A histidine stands at the edge of a patch of leucine and valine side chains on the sheet of this target, a ubiquitin family protein from Parabasalia. The binder is a nanobody that covers this patch and reaches toward the target's C-terminal tail. Every structure and outcome here comes from computation, and none has been measured at the bench.

Target sequence: MLIYVHTVSGRKHQLEVEPSITIAAIKEELLQREGISIEQQRLLFRGQNLTDNQTVETAHISAGEVLHMVLALRAG

Starting nanobody: QVQLQESGGGLVQPGGSLRLSCIASGRSISDYNVGWFRQVPGKERTFVSGISKDNDEEYYVNSVKGRFTISRDRAKNTVYLQMNSLKPEDTAVYYCAASEDWYEFDYWGQGTQVTVSS

Modelled complex:
Amino acid sequence: MLIYVHTVSGRKHQLEVEPSITIAAIKEELLQREGISIEQQRLLFRGQNLTDNQTVETAHISAGEVLHMVLALRAG
Amino acid sequence: QVQLQESGGGLVQPGGSLRLSCIASGRSISDYNVGWFRQVPGKERTFVSGISKDNDEEYYVNSVKGRFTISRDRAKNTVYLQMNSLKPEDTAVYYCAASEDWYEFDYWGQGTQVTVSS
């Protein structure tokens, strides 16, 4: 299925994914494309934070949906 | 609205250093997350480094981590990017941009050219 990620650079990345793909795996792909480490990434769907162990399926992300990648605040 | 102006670009040899400045006017730089981006002609602009408005937390892409340092001087209304150990692949136009939430960068400077060549 096709989904999209809008990143801090203003780019919209098209990703072909299986519904079973984890959010962690999506972050690894964005690391390859943007060079932003996984720990600095925060993925949002419909304004809600996605956790690394969720999948596209368990997060209820349908084909054509847009995720947003923003920079995560780290403690300290 | 905040207005941003970059300066400090130039020609430098590999291994050299430059410090870029992003001077804000119209609003306080303290109200914004500030990012540095770079663009090579014919390619898309990419994120380089950022500094958060809340606690000055610093962000770096892996290709510059350990070589670049971002900082904010609130008294001078300025964000700096100290670029050390420069490589030819760092050659680009560098832009600073301001955002309230990291979601969208609404305010952009004009860019400053950095060229790393022997």

Numbering is sequential along each chain, with no antibody scheme. At the start, the binder's CDR3 rests on the sheet, W102 against target V70 and L71, and Y103 against target L44, V70 and the histidine, H68. In CDR2, binder E57 and Y59 meet the tail, while framework F37 and F47 cover the target's V8. Each design is compared with the parent, the best design up to that point.

In the Y59D variant, predicted recognition of the target is poorer. The parent's tyrosine lies against target Q40, L71 and A72 and hydrogen-bonds to the A72 backbone. With aspartate, the nanobody cannot be placed reliably. A short, charged side chain is probably a poor substitute for a ring beside a leucine.

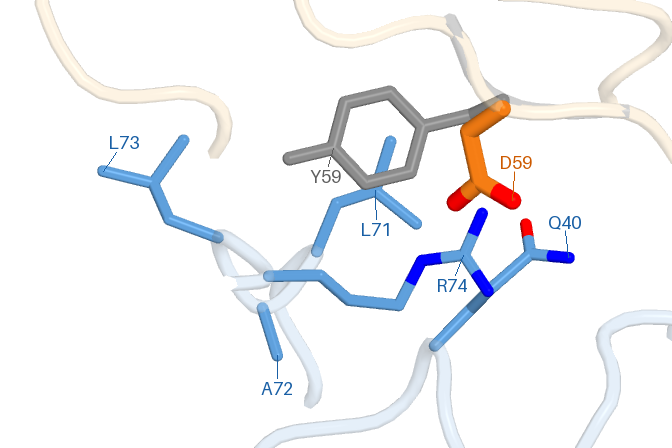
Y59D laid onto the parent's pose, with the old side chain gray, the new one orange, and target residues including Q40, L71 and A72 blue. Here and below, any dashes link polar atoms that lie close in one sampled model; only those that persist from model to model count as bonds in the text.

Predicted binding with Y59W worsens. Tryptophan keeps an aromatic face to offer target Q40, L71 and A72, yet the binding mode becomes uncertain. Aromatic character alone seems insufficient, and the double ring may be too broad for the space tyrosine fills.

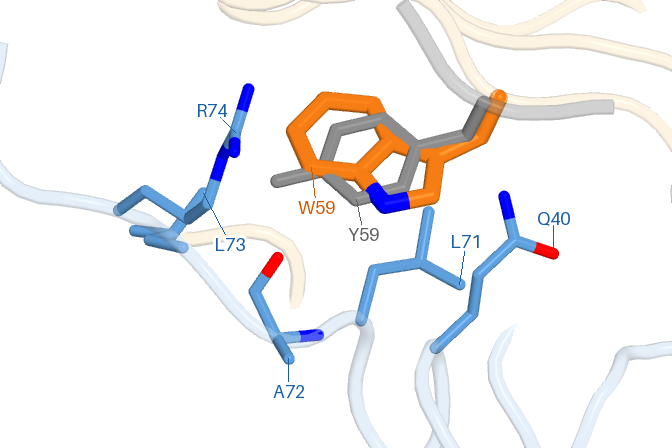
Y59W beside target Q40, L71 and A72.

If S52T and Y103F go ahead together, the parent is expected to remain the better binder. Binder S52, in CDR2, has no lasting contact with the target. Y103 covers target L44, H68 and V70 and hydrogen-bonds to H68, a bond phenylalanine cannot make. The pair yields no dependable pose, and the loss cannot be assigned to either swap.

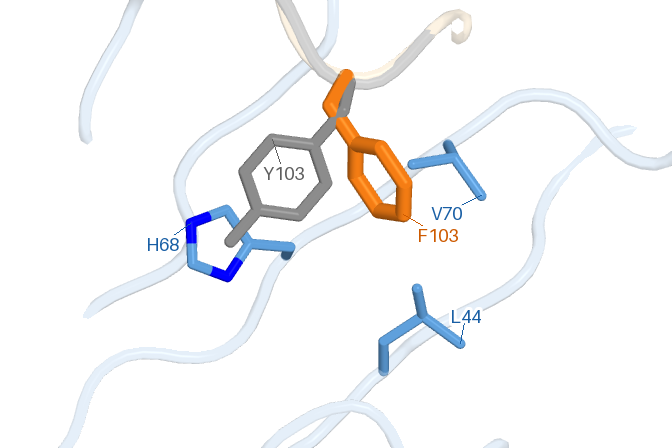
Y103F with target L44, H68 and V70.

In the E57D variant, modelled recognition is better. The glutamate lies along target R74, hydrogen-bonds to its backbone and forms a salt bridge with its side chain. Aspartate, one carbon shorter, keeps the first two and gives up the salt bridge, while binder F105 in CDR3 comes into contact with target V8. A slight reseating of the nanobody may matter more than the ion pair. E57D is carried into the new parent.

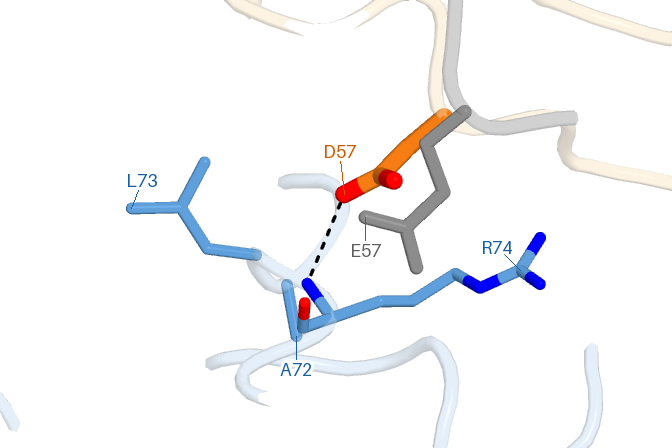
E57D next to target A72, L73 and R74.

Computed binding with D57P worsens sharply. Proline still touches target R74, but the hydrogen bond to its backbone is gone. Losing that bond is a plausible cause, as is the constraint that proline's ring puts on the CDR2 backbone.

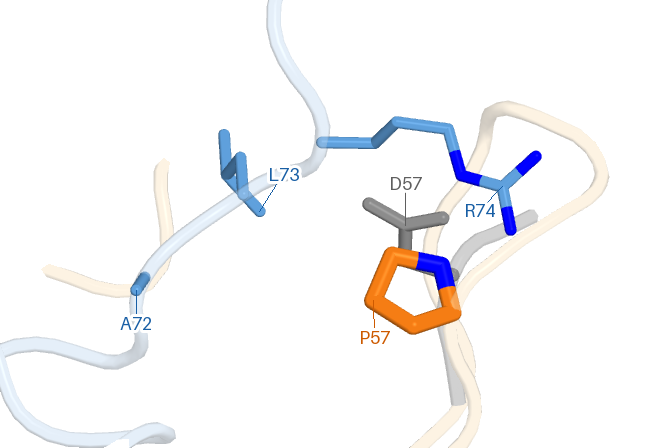
D57P next to target A72, L73 and R74.

With Y103V, the parent is roughly matched as a predicted binder, and it stays the parent. Its tyrosine covers target L44, H68 and V70, though no longer with the starting design's hydrogen bond. Valine only grazes target H6, H68 and V70. That so much contact can go at no clear cost suggests the ring is dispensable.

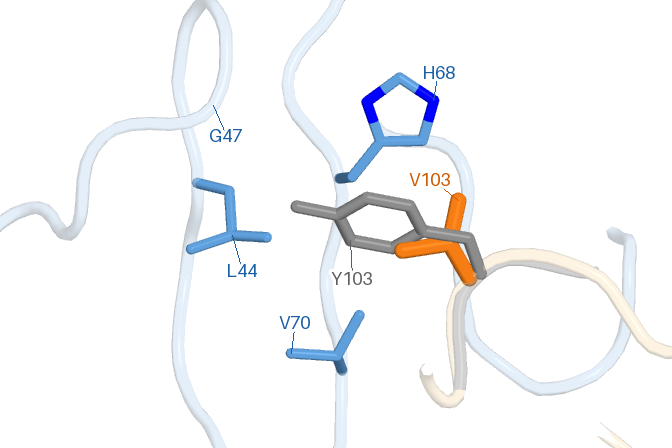
Y103V over target L44, H68 and V70.

In the Y59R variant, predicted recognition is far poorer. The tyrosine's contacts with target Q40, L71 and A72 give way to an unsettled pose. Arginine is long and flexible, and it would bring a positive charge near the target's own R74, either of which could count against it.

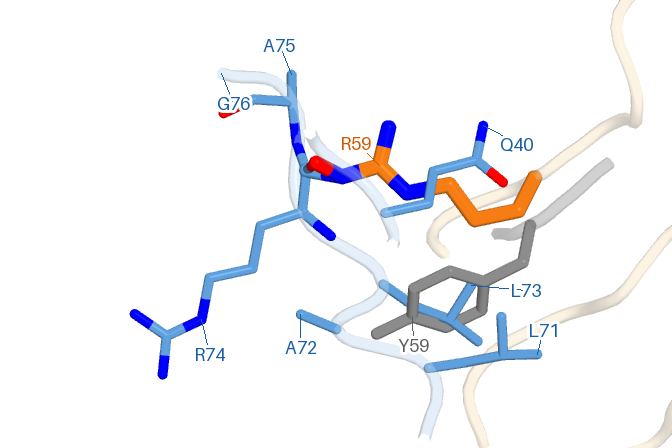
Y59R beside target Q40, L71 and the tail from A72 to G76.

Modelled binding with F105W falls steeply. The parent's phenylalanine sits against target V8, and with tryptophan no convincing arrangement of the complex emerges. There may be too little room for a larger ring beside this loop.

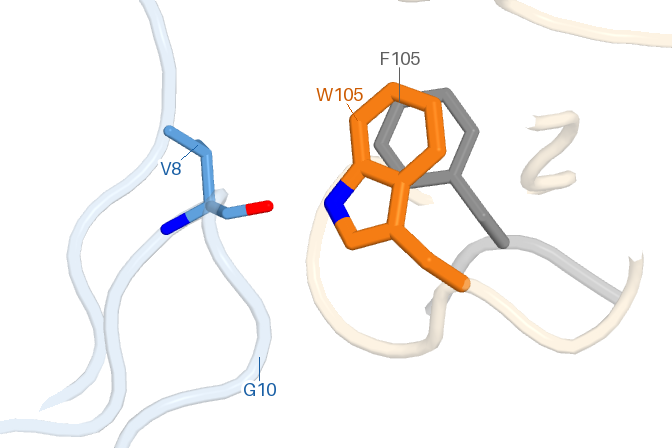
F105W near target V8 and G10.

If Y59N goes ahead, the parent is predicted to be much the better binder. Asparagine can form hydrogen bonds, but it lacks the reach and flat surface that tyrosine brings to target Q40, L71 and A72, and the nanobody's position is left in doubt. Since asparagine is neutral, charge alone is unlikely to explain the losses here.

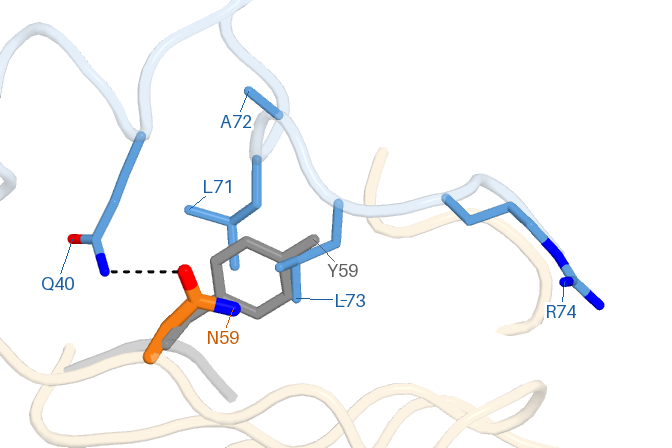
Y59N beside target Q40, L71 and A72.

In the variant combining E58D and Y59L, computed recognition is far poorer. Binder E58 only brushes target Q40 and R74, whereas Y59 is well seated against Q40, L71 and A72. The pair gives no trustworthy pose. Leucine may be a poor stand-in for a flat ring, but its effect cannot be separated from that of E58D.

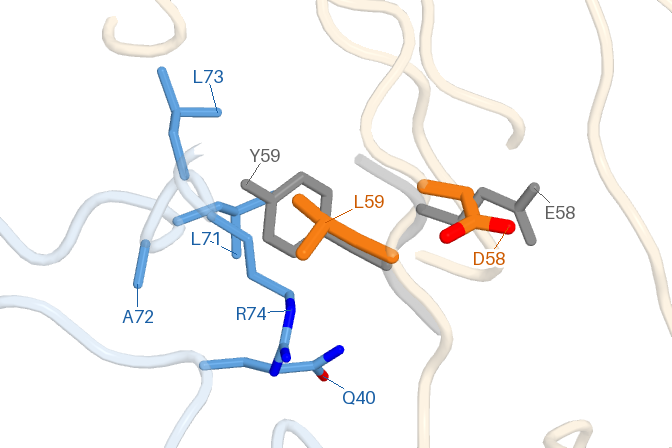
Y59L and E58D with target Q40, L71, A72 and R74.

Predicted binding with F105Y worsens greatly. Phenylalanine rests firmly on target V8, while tyrosine hardly reaches it. The added hydroxyl may be hard to accommodate, and together with F105W this suggests that the position resists anything larger or more polar than phenylalanine.

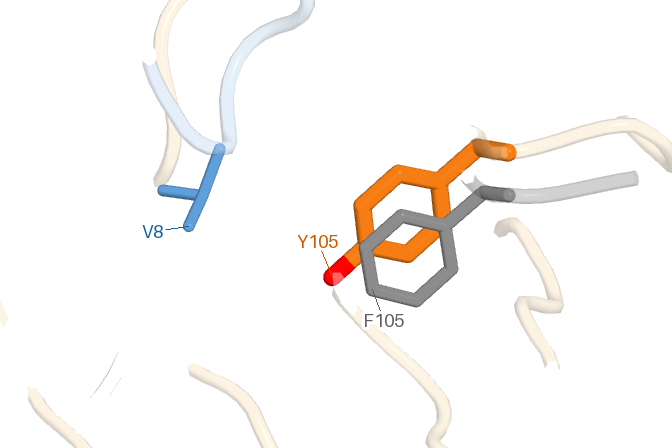
F105Y near target V8.

With Y59F and F105L together, the parent is outperformed by a wide margin in predicted binding. F59 loses the hydrogen bond to the target's A72 backbone, but keeps Q40, L71 and A72 and adds L73. L105 holds the contact with target V8, which binder F37 and W102 also gain relative to the parent. Binder D57 shifts its packing from target R74 to L73. The nonpolar surfaces appear to fit more closely, though neither swap can be credited alone. Both are carried forward.

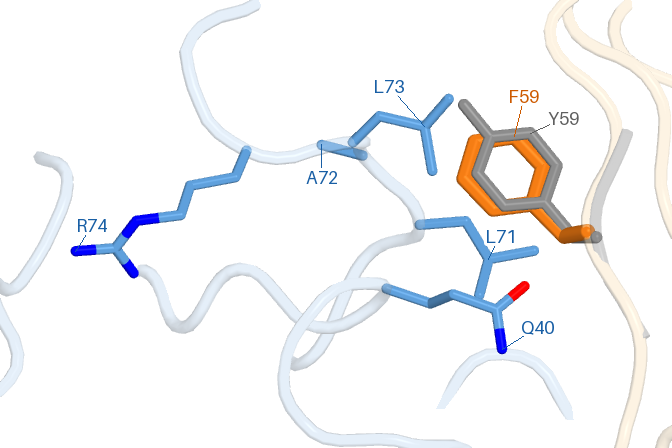
Y59F beside target Q40, L71, A72 and L73.

In the Y103H variant, modelled recognition is far poorer. Histidine keeps the tyrosine's contacts with target H68 and V70 but loses L44. Valine also lost L44 without a clear penalty, so the contacts alone do not explain the drop. A more polar ring may be costly to bury on this patch.

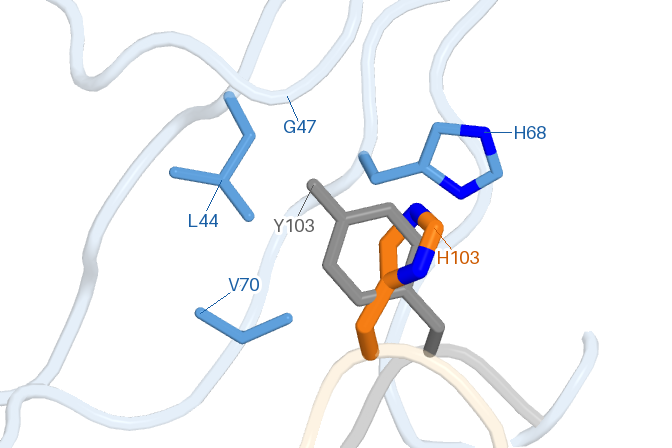
Y103H over target L44, H68 and V70.

Computed binding with F59N worsens severely. The phenylalanine spans target Q40, L71, A72 and L73, and asparagine again leaves the complex without a well-defined pose. The same result in two parents supports the inference that a small polar group cannot replace this ring.

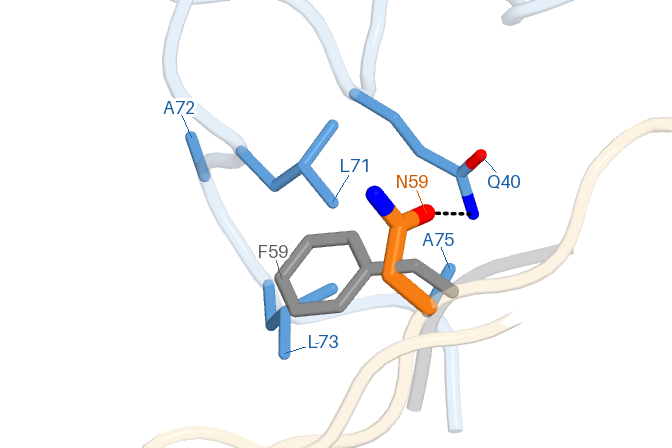
F59N beside target Q40, L71, A72 and L73.

If W102L and Y103S go ahead together, the parent is expected to be by far the better binder. Binder W102 bridges target V8, V70 and L71, and Y103 covers L44, H68 and V70. With both made smaller, the nanobody has no reliable placement. CDR3 probably loses too much nonpolar surface, though the share of each swap is unknown.

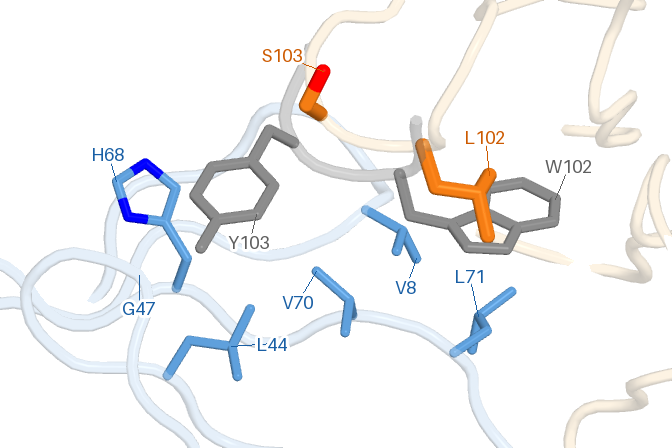
W102L and Y103S laid onto the parent's pose, with target V8, L44, H68, V70 and L71.

In the Y103I variant, predicted recognition is better. Isoleucine keeps the tyrosine's contacts with target L44 and H68 and lets go of V70. One carbon larger than valine, it reaches L44 where valine does not, and it has no polar group to bury, which may account for the gain. Y103I is kept.

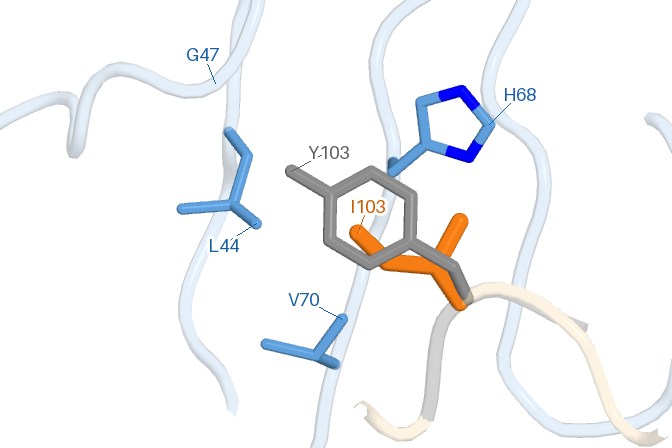
Y103I over target L44, H68 and V70.

The best design overall carries E57D, Y59F, Y103I and F105L. It is predicted to bind far better than the starting nanobody, and its interface is modelled with confidence.

Final nanobody: QVQLQESGGGLVQPGGSLRLSCIASGRSISDYNVGWFRQVPGKERTFVSGISKDNDDEFYVNSVKGRFTISRDRAKNTVYLQMNSLKPEDTAVYYCAASEDWIELDYWGQGTQVTVSS

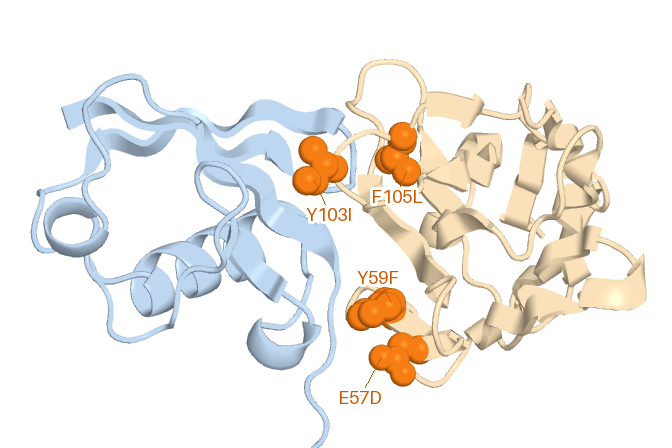
The whole final complex, with the target pale blue, the binder pale orange and the side chains that differ from the start as orange spheres.

The predictions favor a binder that covers this target's hydrophobic patch with nonpolar side chains of carefully matched size. Binder position 59 wants a single six-membered ring against target Q40, L71, A72 and L73, with phenylalanine in the best design. Charged residues, asparagine and tryptophan are best avoided there. At 103, facing target L44 and H68, isoleucine does best, valine and tyrosine are about equal, and histidine is strongly disfavored. At 105, against target V8, leucine or phenylalanine fits, while tyrosine and tryptophan do not. Position 57, beside the tail, favors aspartate over glutamate and especially over proline.

The rest of the modelled interface rests on residues never swapped on their own. Binder W102 lies across target V8, V70 and L71, F37 covers V8 and S9, and F47 meets V8, I36 and L71. At the rim, binder E44 forms a salt bridge with target R11, and the backbones of binder Y60 and N62 hydrogen-bond to target Q40 and G35. The starting salt bridge to R74 and the tyrosine hydrogen bonds to A72 and H68 are all absent from the best design, so the predictions favor a close nonpolar fit over preserving those bonds.